# A minibinder against a CFA20 domain-containing protein

An arginine extends from a strand of the CFA20 domain-containing protein, offering a partner both a charged tip and a long stem to lean against. Other basic side chains keep it company, and the nearby loops carry aromatic and small polar residues. The binder is a 67-residue minibinder.

Target sequence: MFRNTFQSGFLSILYSIGSKPLQIWDSKVKNGHIKRITDQDIQSSVLEIMGTNVSTSYIVCPADPKQTLGIKLPFLVMIIKNLKKYFTFEVQVLDDKGVKRRFRASNYQSTTRVKPFICTMPMRLDEGWNQIQFNLSDFTRRAYGTNYVETLRVQIHANCRIRRIYFSDRLYSEEELPPEFKLYIPTSHESVTATSADCNNGPTDEVFIEPIMEPGETMAEADAPPTIDSVGSEGVGSEGARQQAVEVSSP

Starting binder sequence: GDISAVQSGDYSLILEIYEGSENEYVYYLDFQYAKLYKISIKTKNKKKIKKLFKKYLKKYEELVASQ

A model of the two together, with the target as the first chain:
């Protein structure tokens, strides 16, 4: 989509106030919803993605699975509200060895796992609205020892509220951001009028994805899980397709 | 997809599927029962993990419905 375009400064791929915020996105929903709603904390329209299973409710761009974004800008920035529910997102990049690498961040993982085609990492969100800043060049080099070339695809799952998703050529301070890229924007008539809310609300917390890498950890780990019984209210384990000596049926 | 993650309160079930080299796959299944215990399974056995996922999903759904 953008590969053959000049890219500098900012490149927005989602804006919740726009007339068609999902214009370049496809969406899937199961036991949930994707809706534009008013967020009470910022008094402005946001996109809400909800689902009981994070895997089955999401948005993805480009909408055409045969297309790629071709975005060379190295910083992915997302303005996301923590709903205190499971949340995950993915970005797929091309590295300078021609390999497609997926980076997945979630709030339900405790450790980083590096595999040849996917790197998954824990993400800790503060309460409320967060600015997630993802240095794709840094993560590609740290995870794979290769150089970032471009972003191919972005996918955002349940459960979150989204204000904006954009790429940038560097990290910009809050003072440098255009008004439309800030968390608080005027709701009616598209003007900046929510000054009292800005004054009384704390700053939007910044969240960084921790680049903790354990090379080969998950590829070299043993495949024999512990034996776990199938029981109701207590002492539950799985019956072992892989037998372990440990009994779990007795508290 | 290569992920499934559901949560209701302190009950959760997470399945993650990782493709390794040479079309080899590793499966991670995590089930949390209230604040009492967690079950973590790592395996390369697709048949085993499919059976366990169906079992724990059914149990998760029953527990959530009984809330």
């Amino acid at each position: 989509m953008f590969r053959n375009t000049f890219q500098s400064g900012f490149l927005s791929i989602l804006y919740s106030i726009g007339s068609k915020p999902l214009q370049i996105w496809d969406s899937k929903v199961k036991n949930g919803h994707i809706k534009r709603i008013t967020d009470q904390d910022i008094q402005s329209s946001v996109l809400e993605i909800m689902g009981t299973n994070v895997s089955t409710s999401y948005i993805v761009c480009p909408a055409d699975p045969k297309q790629t974004l071709g975005i060379k800008l190295p910083f992915l920035v997302m303005i996301i509200k923590n709903l205190k529910k499971y949340f995950t997102f993915e970005v797929q990049v091309l590295d300078d060895k021609g390999v497609k690498r997926r980076f997945r961040a979630s709030n339900y993982q405790s450790t980083t796992r590096v595999k040849p085609f996917i790197c998954t990492m824990p993400m800790r969100l503060d309460e409320g609205w967060n600015q997630i800043q993802f240095n794709l060049s840094d993560f590609t080099r740290r995870a794979y020892g290769t150089n970032y070339v471009e972003t191919l695809r972005v996918q955002i799952h349940a459960n979150c509220r989204i204000r904006r998703i954009y790429f940038s050529d560097r990290l910009y301070s809050e003072e440098e951001l255009p008004p439309e890229f800030k968390l608080y924007i005027p709701t009616s008539h598209e003007s900046v009028t929510a000054t009292s809310a800005d004054c009384n609300n704390g700053p939007t917390d910044e969240v960084f994805i921790e680049p903790i890498m354990e090379p080969g950890e998950t590829m070299a780990e043993a495949d024999a899980p512990p034996t776990i019984d199938s029981v109701g209210s207590e002492g539950v384990g799985s019956e072992g397709a892989r037998q372990q000596a440990v009994e779990v049926s007795s508290p | 997809g290569d992920i499934s993650a559901v949560q209701s309160g302190d009950y959760s079930l997470i399945l993650e599927i990782y493709e390794g080299s040479e079309n080899e796959y590793v499966y991670y299944l995590d089930f949390q029962y209230a604040k009492l215990y967690k079950i973590s399974i790592k395996t390369k056995n697709k048949k085993k993990i499919k059976k366990l996922f169906k079992k724990y999903l059914k149990k998760y759904e029953e527990l959530v419905a009984s809330q």

Every structure and outcome here comes from computational prediction, with no assay behind it. Each variant is compared with the parent sequence, meaning the best design up to that point.

## The binder's second strand and helix

For E16Q, on the second strand, the predicted binding is weakened relative to the parent sequence. The replacement removes a negative charge while keeping the side chain's size. Neither design is placed reliably on the target, so no contact can explain the loss.

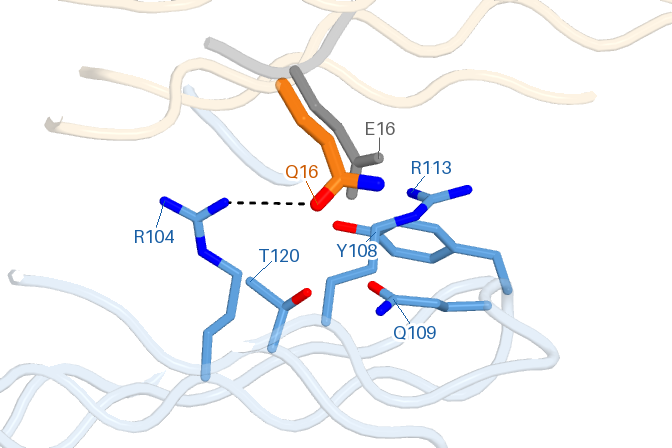
E16Q near target Arg104, Gln109 and Arg113, with the old side chain gray, the new one orange and target residues blue. The close-ups each come from a single predicted structure, whose polar contacts are dashed; the discussion ignores those that don't recur across predictions.

The variant with L52A and Y56R performs worse than the parent sequence in the prediction. Both replacements take hydrophobic bulk from the helix, which might unsettle the fold, but the binding geometry remains uncertain.

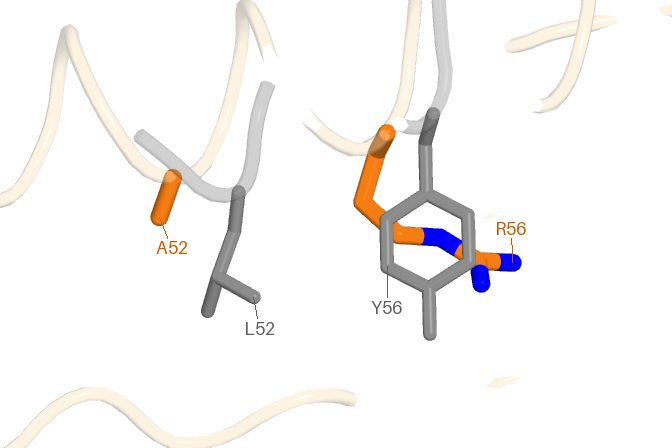
L52A and Y56R, with no target residue near enough to draw.

L52I with K59H is predicted to make a poorer binder. Isoleucine branches close to the backbone and generally suits a helix less than leucine does, though its effect cannot be separated from the histidine's.

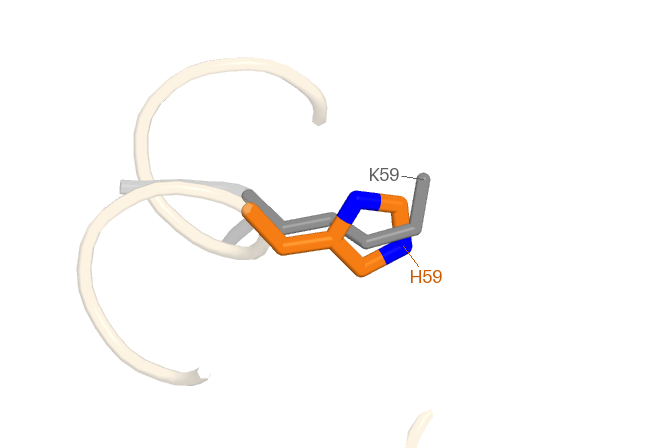
K59H, with no target residue within drawing range.

## The binder's third and fourth strands

Y33I, on the third strand, together with Y56S leaves the modelled hold on the target looser. Both variants lacking the binder's Tyr56 have now lost ground, but each carries another replacement and neither has a dependable placement.

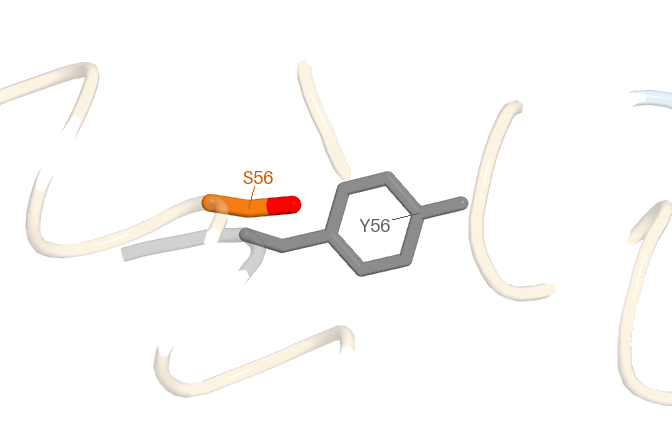
Y56S, with no target residue close enough to show.

With I39V on the fourth strand and K55M in the helix, the complex is expected to form less readily. One shortens a hydrophobic side chain and the other removes a charge, and there are no trustworthy contacts to say which matters.

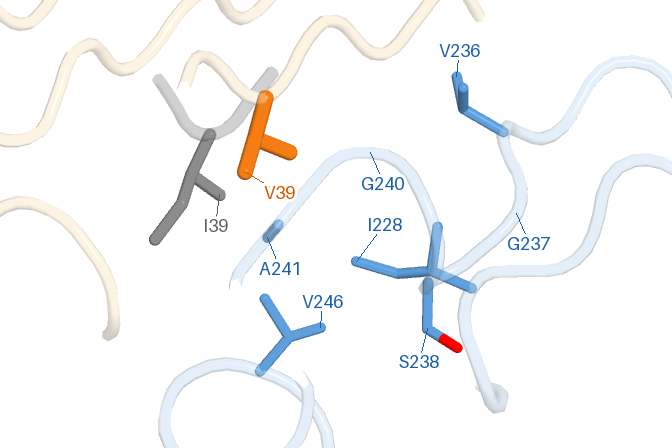
I39V, with target residues including Ile228, Val236 and Val246.

I41K is predicted to make the binder stick less tightly. A charge in place of a hydrophobic strand residue could disturb the binder's own packing, although this complex is also too uncertain to interpret. The starting design remains the parent sequence.

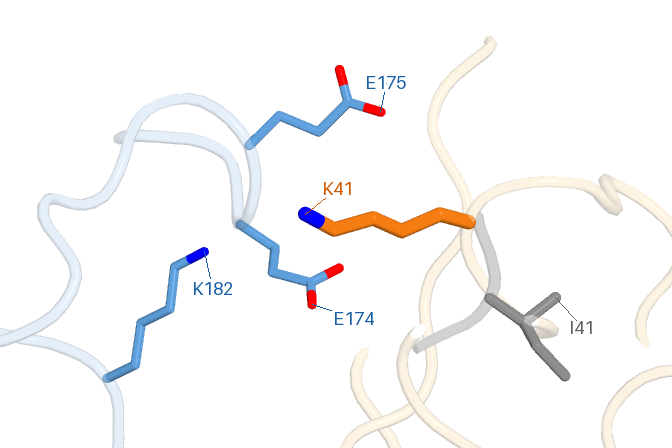
I41K, with target Glu174, Glu175 and Lys182.

## The binder's first strand

For I3L with S4F, predicted binding is greatly improved. The previously ill-defined complex now has a clear geometry. The binder's Leu3 hydrogen-bonds through its backbone to target Ser55 and rests against Ser55 and Arg104, while its Phe4 lies on target Asn53.

A reshaped aliphatic side chain and a broad ring plausibly help seat this strand, since even polar residues offer surface to pack against. Neither replacement can take the credit alone, and both are carried forward.

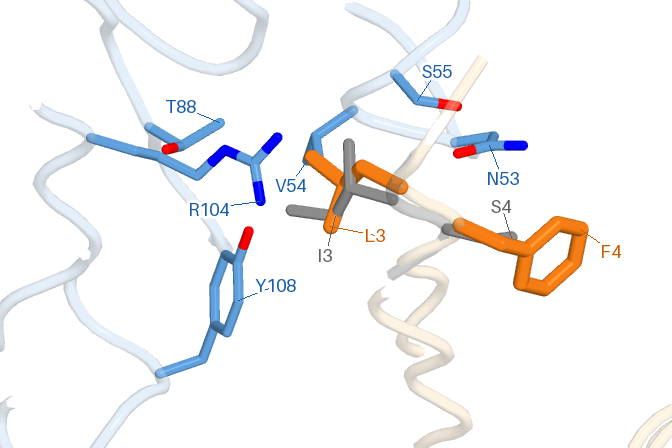
I3L and S4F, with target residues including Asn53, Ser55 and Arg104.

The V6M variant performs about on par with the parent sequence in the prediction. The binder's Val6 touches target Asn53, and methionine reaches Thr52 as well, with the binder sitting differently. The extra reach brings no evident benefit, so valine stays.

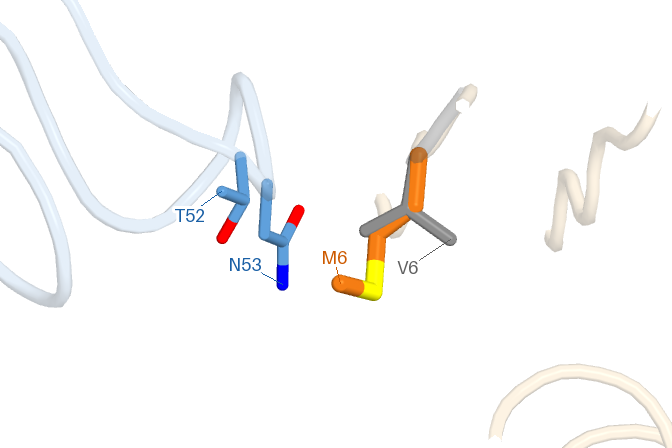
V6M beside target Thr52 and Asn53.

## Around the target's arginines

E16Q, made on the present parent sequence, is predicted to give a better binder. The binder's Glu16 forms salt bridges with target Arg104 and Arg113, whereas Gln16 hydrogen-bonds to Arg104 and Gln109 as the binder shifts.

An amide can both donate and accept hydrogen bonds and costs less to strip of water than a carboxylate, which may suit this spot. The same replacement hurt the starting design, so any such advantage seems to depend on having the first strand seated. Gln16 is kept.

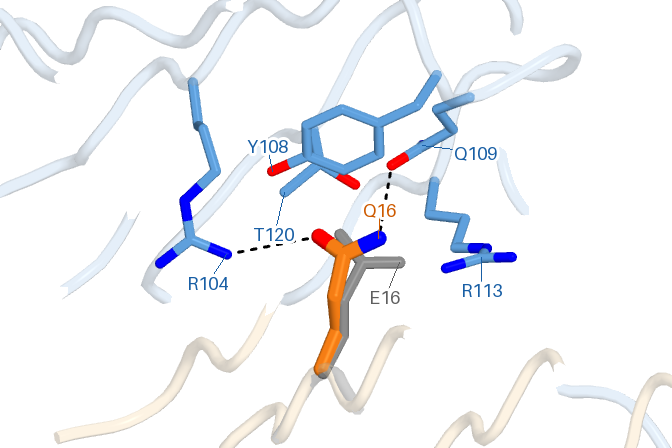
E16Q among target Arg104, Tyr108, Gln109, Arg113 and Thr120.

D2W with Y33K leaves the computed hold far looser. In the parent sequence, Asp2 forms salt bridges with target Arg102 and Arg104, despite the like charge of target Glu90 nearby, and the binder's Tyr33 has no consistent contact with the target. The variant loses its defined placement altogether. Removing the salt bridges is a likely cause, though Lys33 could also harm the fold.

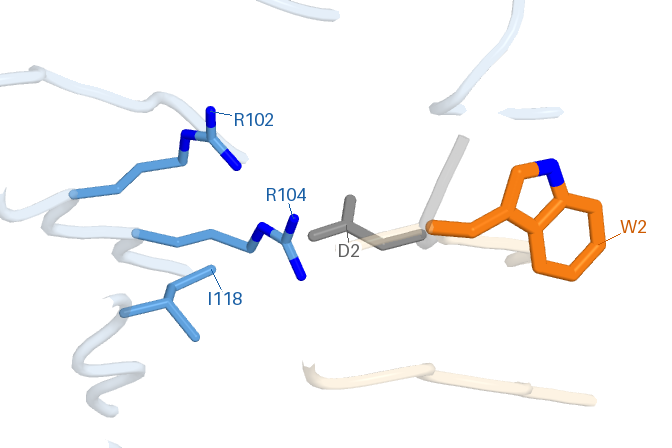
D2W, with target Arg102, Arg104 and Ile118.

With F31M and K48Y, the complex is expected to form much less readily. Neither original residue engages the target steadily. Met31 does not either, and Tyr48 only grazes target Ala222.

The larger changes lie elsewhere: as the binder moves, its Tyr18 loses a hydrogen bond to target Arg113 and its Glu19 leaves target Phe117. Binder Tyr28 settles against target Lys115 and binder Asp2 escapes target Glu90, but these apparently do not compensate. The damage may be indirect, through altered packing within the binder. Neither replacement is kept.

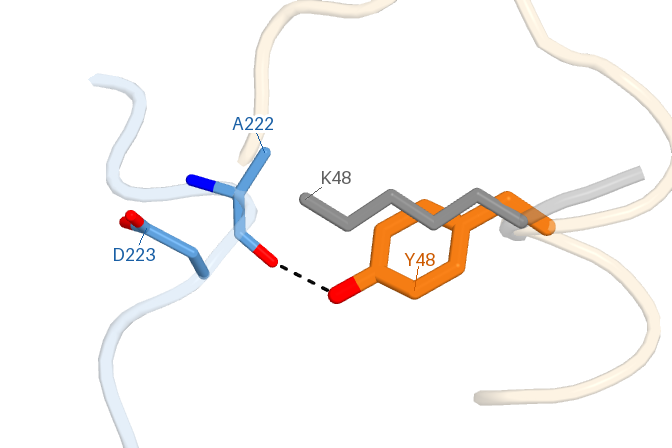
K48Y, with target Ala222 and Asp223.

## The target's loop tyrosines

A5V is predicted to make the binder stick more tightly. The backbone of binder Ala5 hydrogen-bonds to target Asn53 and to the backbone of Val54, and the residue nestles against Val54 and Tyr108. Valine keeps all of this and also reaches target Tyr86.

It probably fills the space by these rings better, and its branched shape favors a strand. The gain comes despite a shift that costs binder Gln16 its hydrogen bond to target Arg104. Val5 joins the parent sequence.

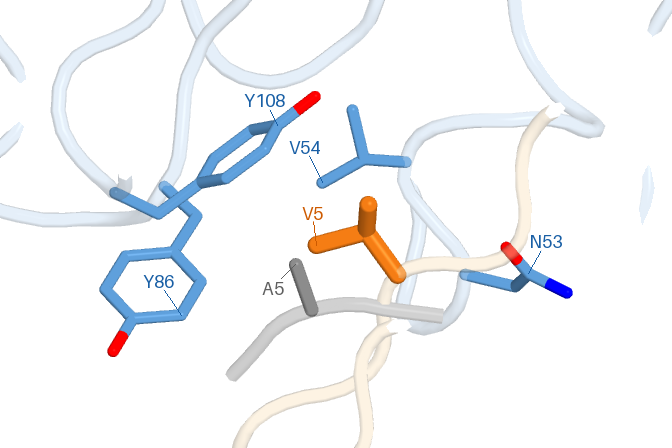
A5V among target Asn53, Val54, Tyr86 and Tyr108.

## The target's surface around Phe117

For E19P, predicted binding is weakened. The binder's Glu19 lies against target Phe117, whereas proline, in a shifted complex, only brushes Ile118. Proline also lacks a backbone amide hydrogen and fits poorly within most strands, so the cost may reflect both lost packing and distortion. Glu19 stays.

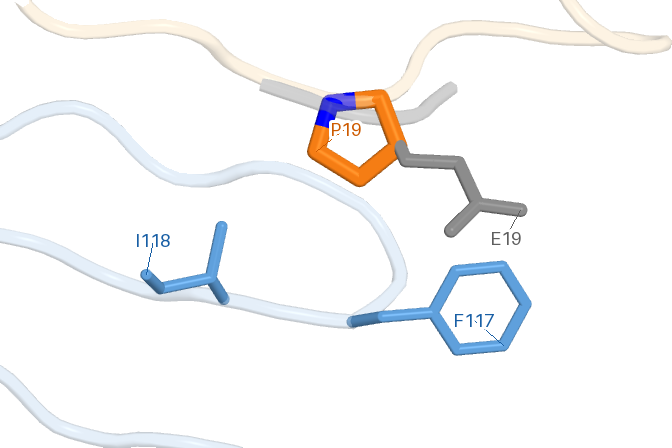
E19P beside target Phe117 and Ile118.

The variant with G20L and L36N performs better than the parent sequence in the prediction. The binder's Gly20 skims target Pro116 and Phe117, and leucine extends that light contact to Lys115. In a binder loop, Leu36 has no steady partner on the target, while Asn36 just reaches Glu247 and Val248. The binder shifts, and its Gln16 regains the hydrogen bond to target Arg104.

Such faint new contacts explain little. Leucine may steady the strand and asparagine may suit the loop, but their contributions are not separated. Both are carried forward.

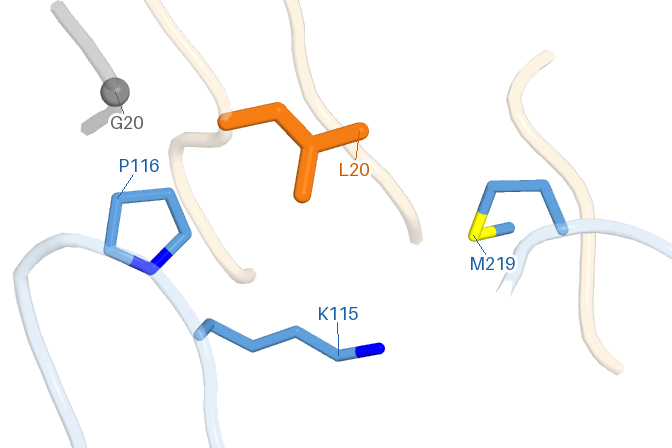
G20L, with target Lys115, Pro116 and Met219.

Y18P with I41V is predicted to make a poorer binder. The binder's Tyr18 hydrogen-bonds to target Arg113 and Thr120 and lies across those residues, Lys115 and Ile118. Proline retains only the Lys115 contact as the binder moves. Position 41 makes no steady contact with either side chain, so losing the tyrosine is the likelier cause, though it is not tested alone. The parent sequence stands.

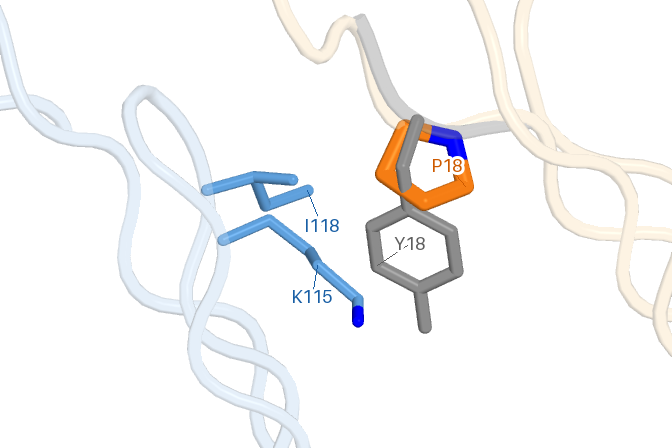
Y18P, with target Lys115 and Ile118.

## The whole interface

The best design carries I3L, S4F, A5V, E16Q, G20L and L36N. It is predicted to bind far better than the start, with a confidently modelled interface.

Final binder sequence: GDLFVVQSGDYSLILQIYELSENEYVYYLDFQYAKNYKISIKTKNKKKIKKLFKKYLKKYEELVASQ

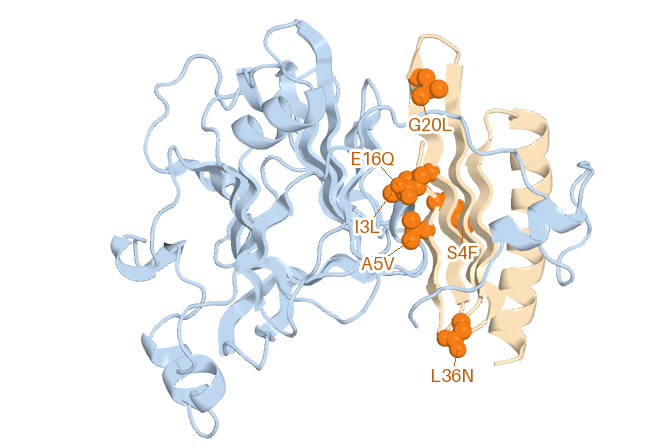
The final complex, with the target pale blue, the binder pale orange and side chains that differ from the start as orange spheres.

The predictions favor a binder whose first strand lies along target Asn53 to Ser55, held by backbone hydrogen bonds and hydrophobic side chains: Leu3 and Phe4 as a pair, and Val5 against target Val54, Tyr86 and Tyr108. At position 6, valine is enough.

Across the target's basic surface, the favored chemistry depends on position. The binder's acidic Asp2 meets Arg102 and Arg104, and its Asp30, never varied here, pairs with Arg113. At position 16, a neutral amide does better than an acid once the first strand is in place. Tyr18 supplies a ring and a hydroxyl to target Arg113 and Thr120, and Glu19 has the length to rest on target Phe117. Leu20 and Asn36 help as a pair, though they contact the target only lightly.

The predictions argue against proline in the second strand and, less directly, against giving up the acid at position 2. They also advise caution with the binder's hydrophobic residues on the later strands and helix, where replacements accompany weaker predicted binding even at positions with no steady contact to the target.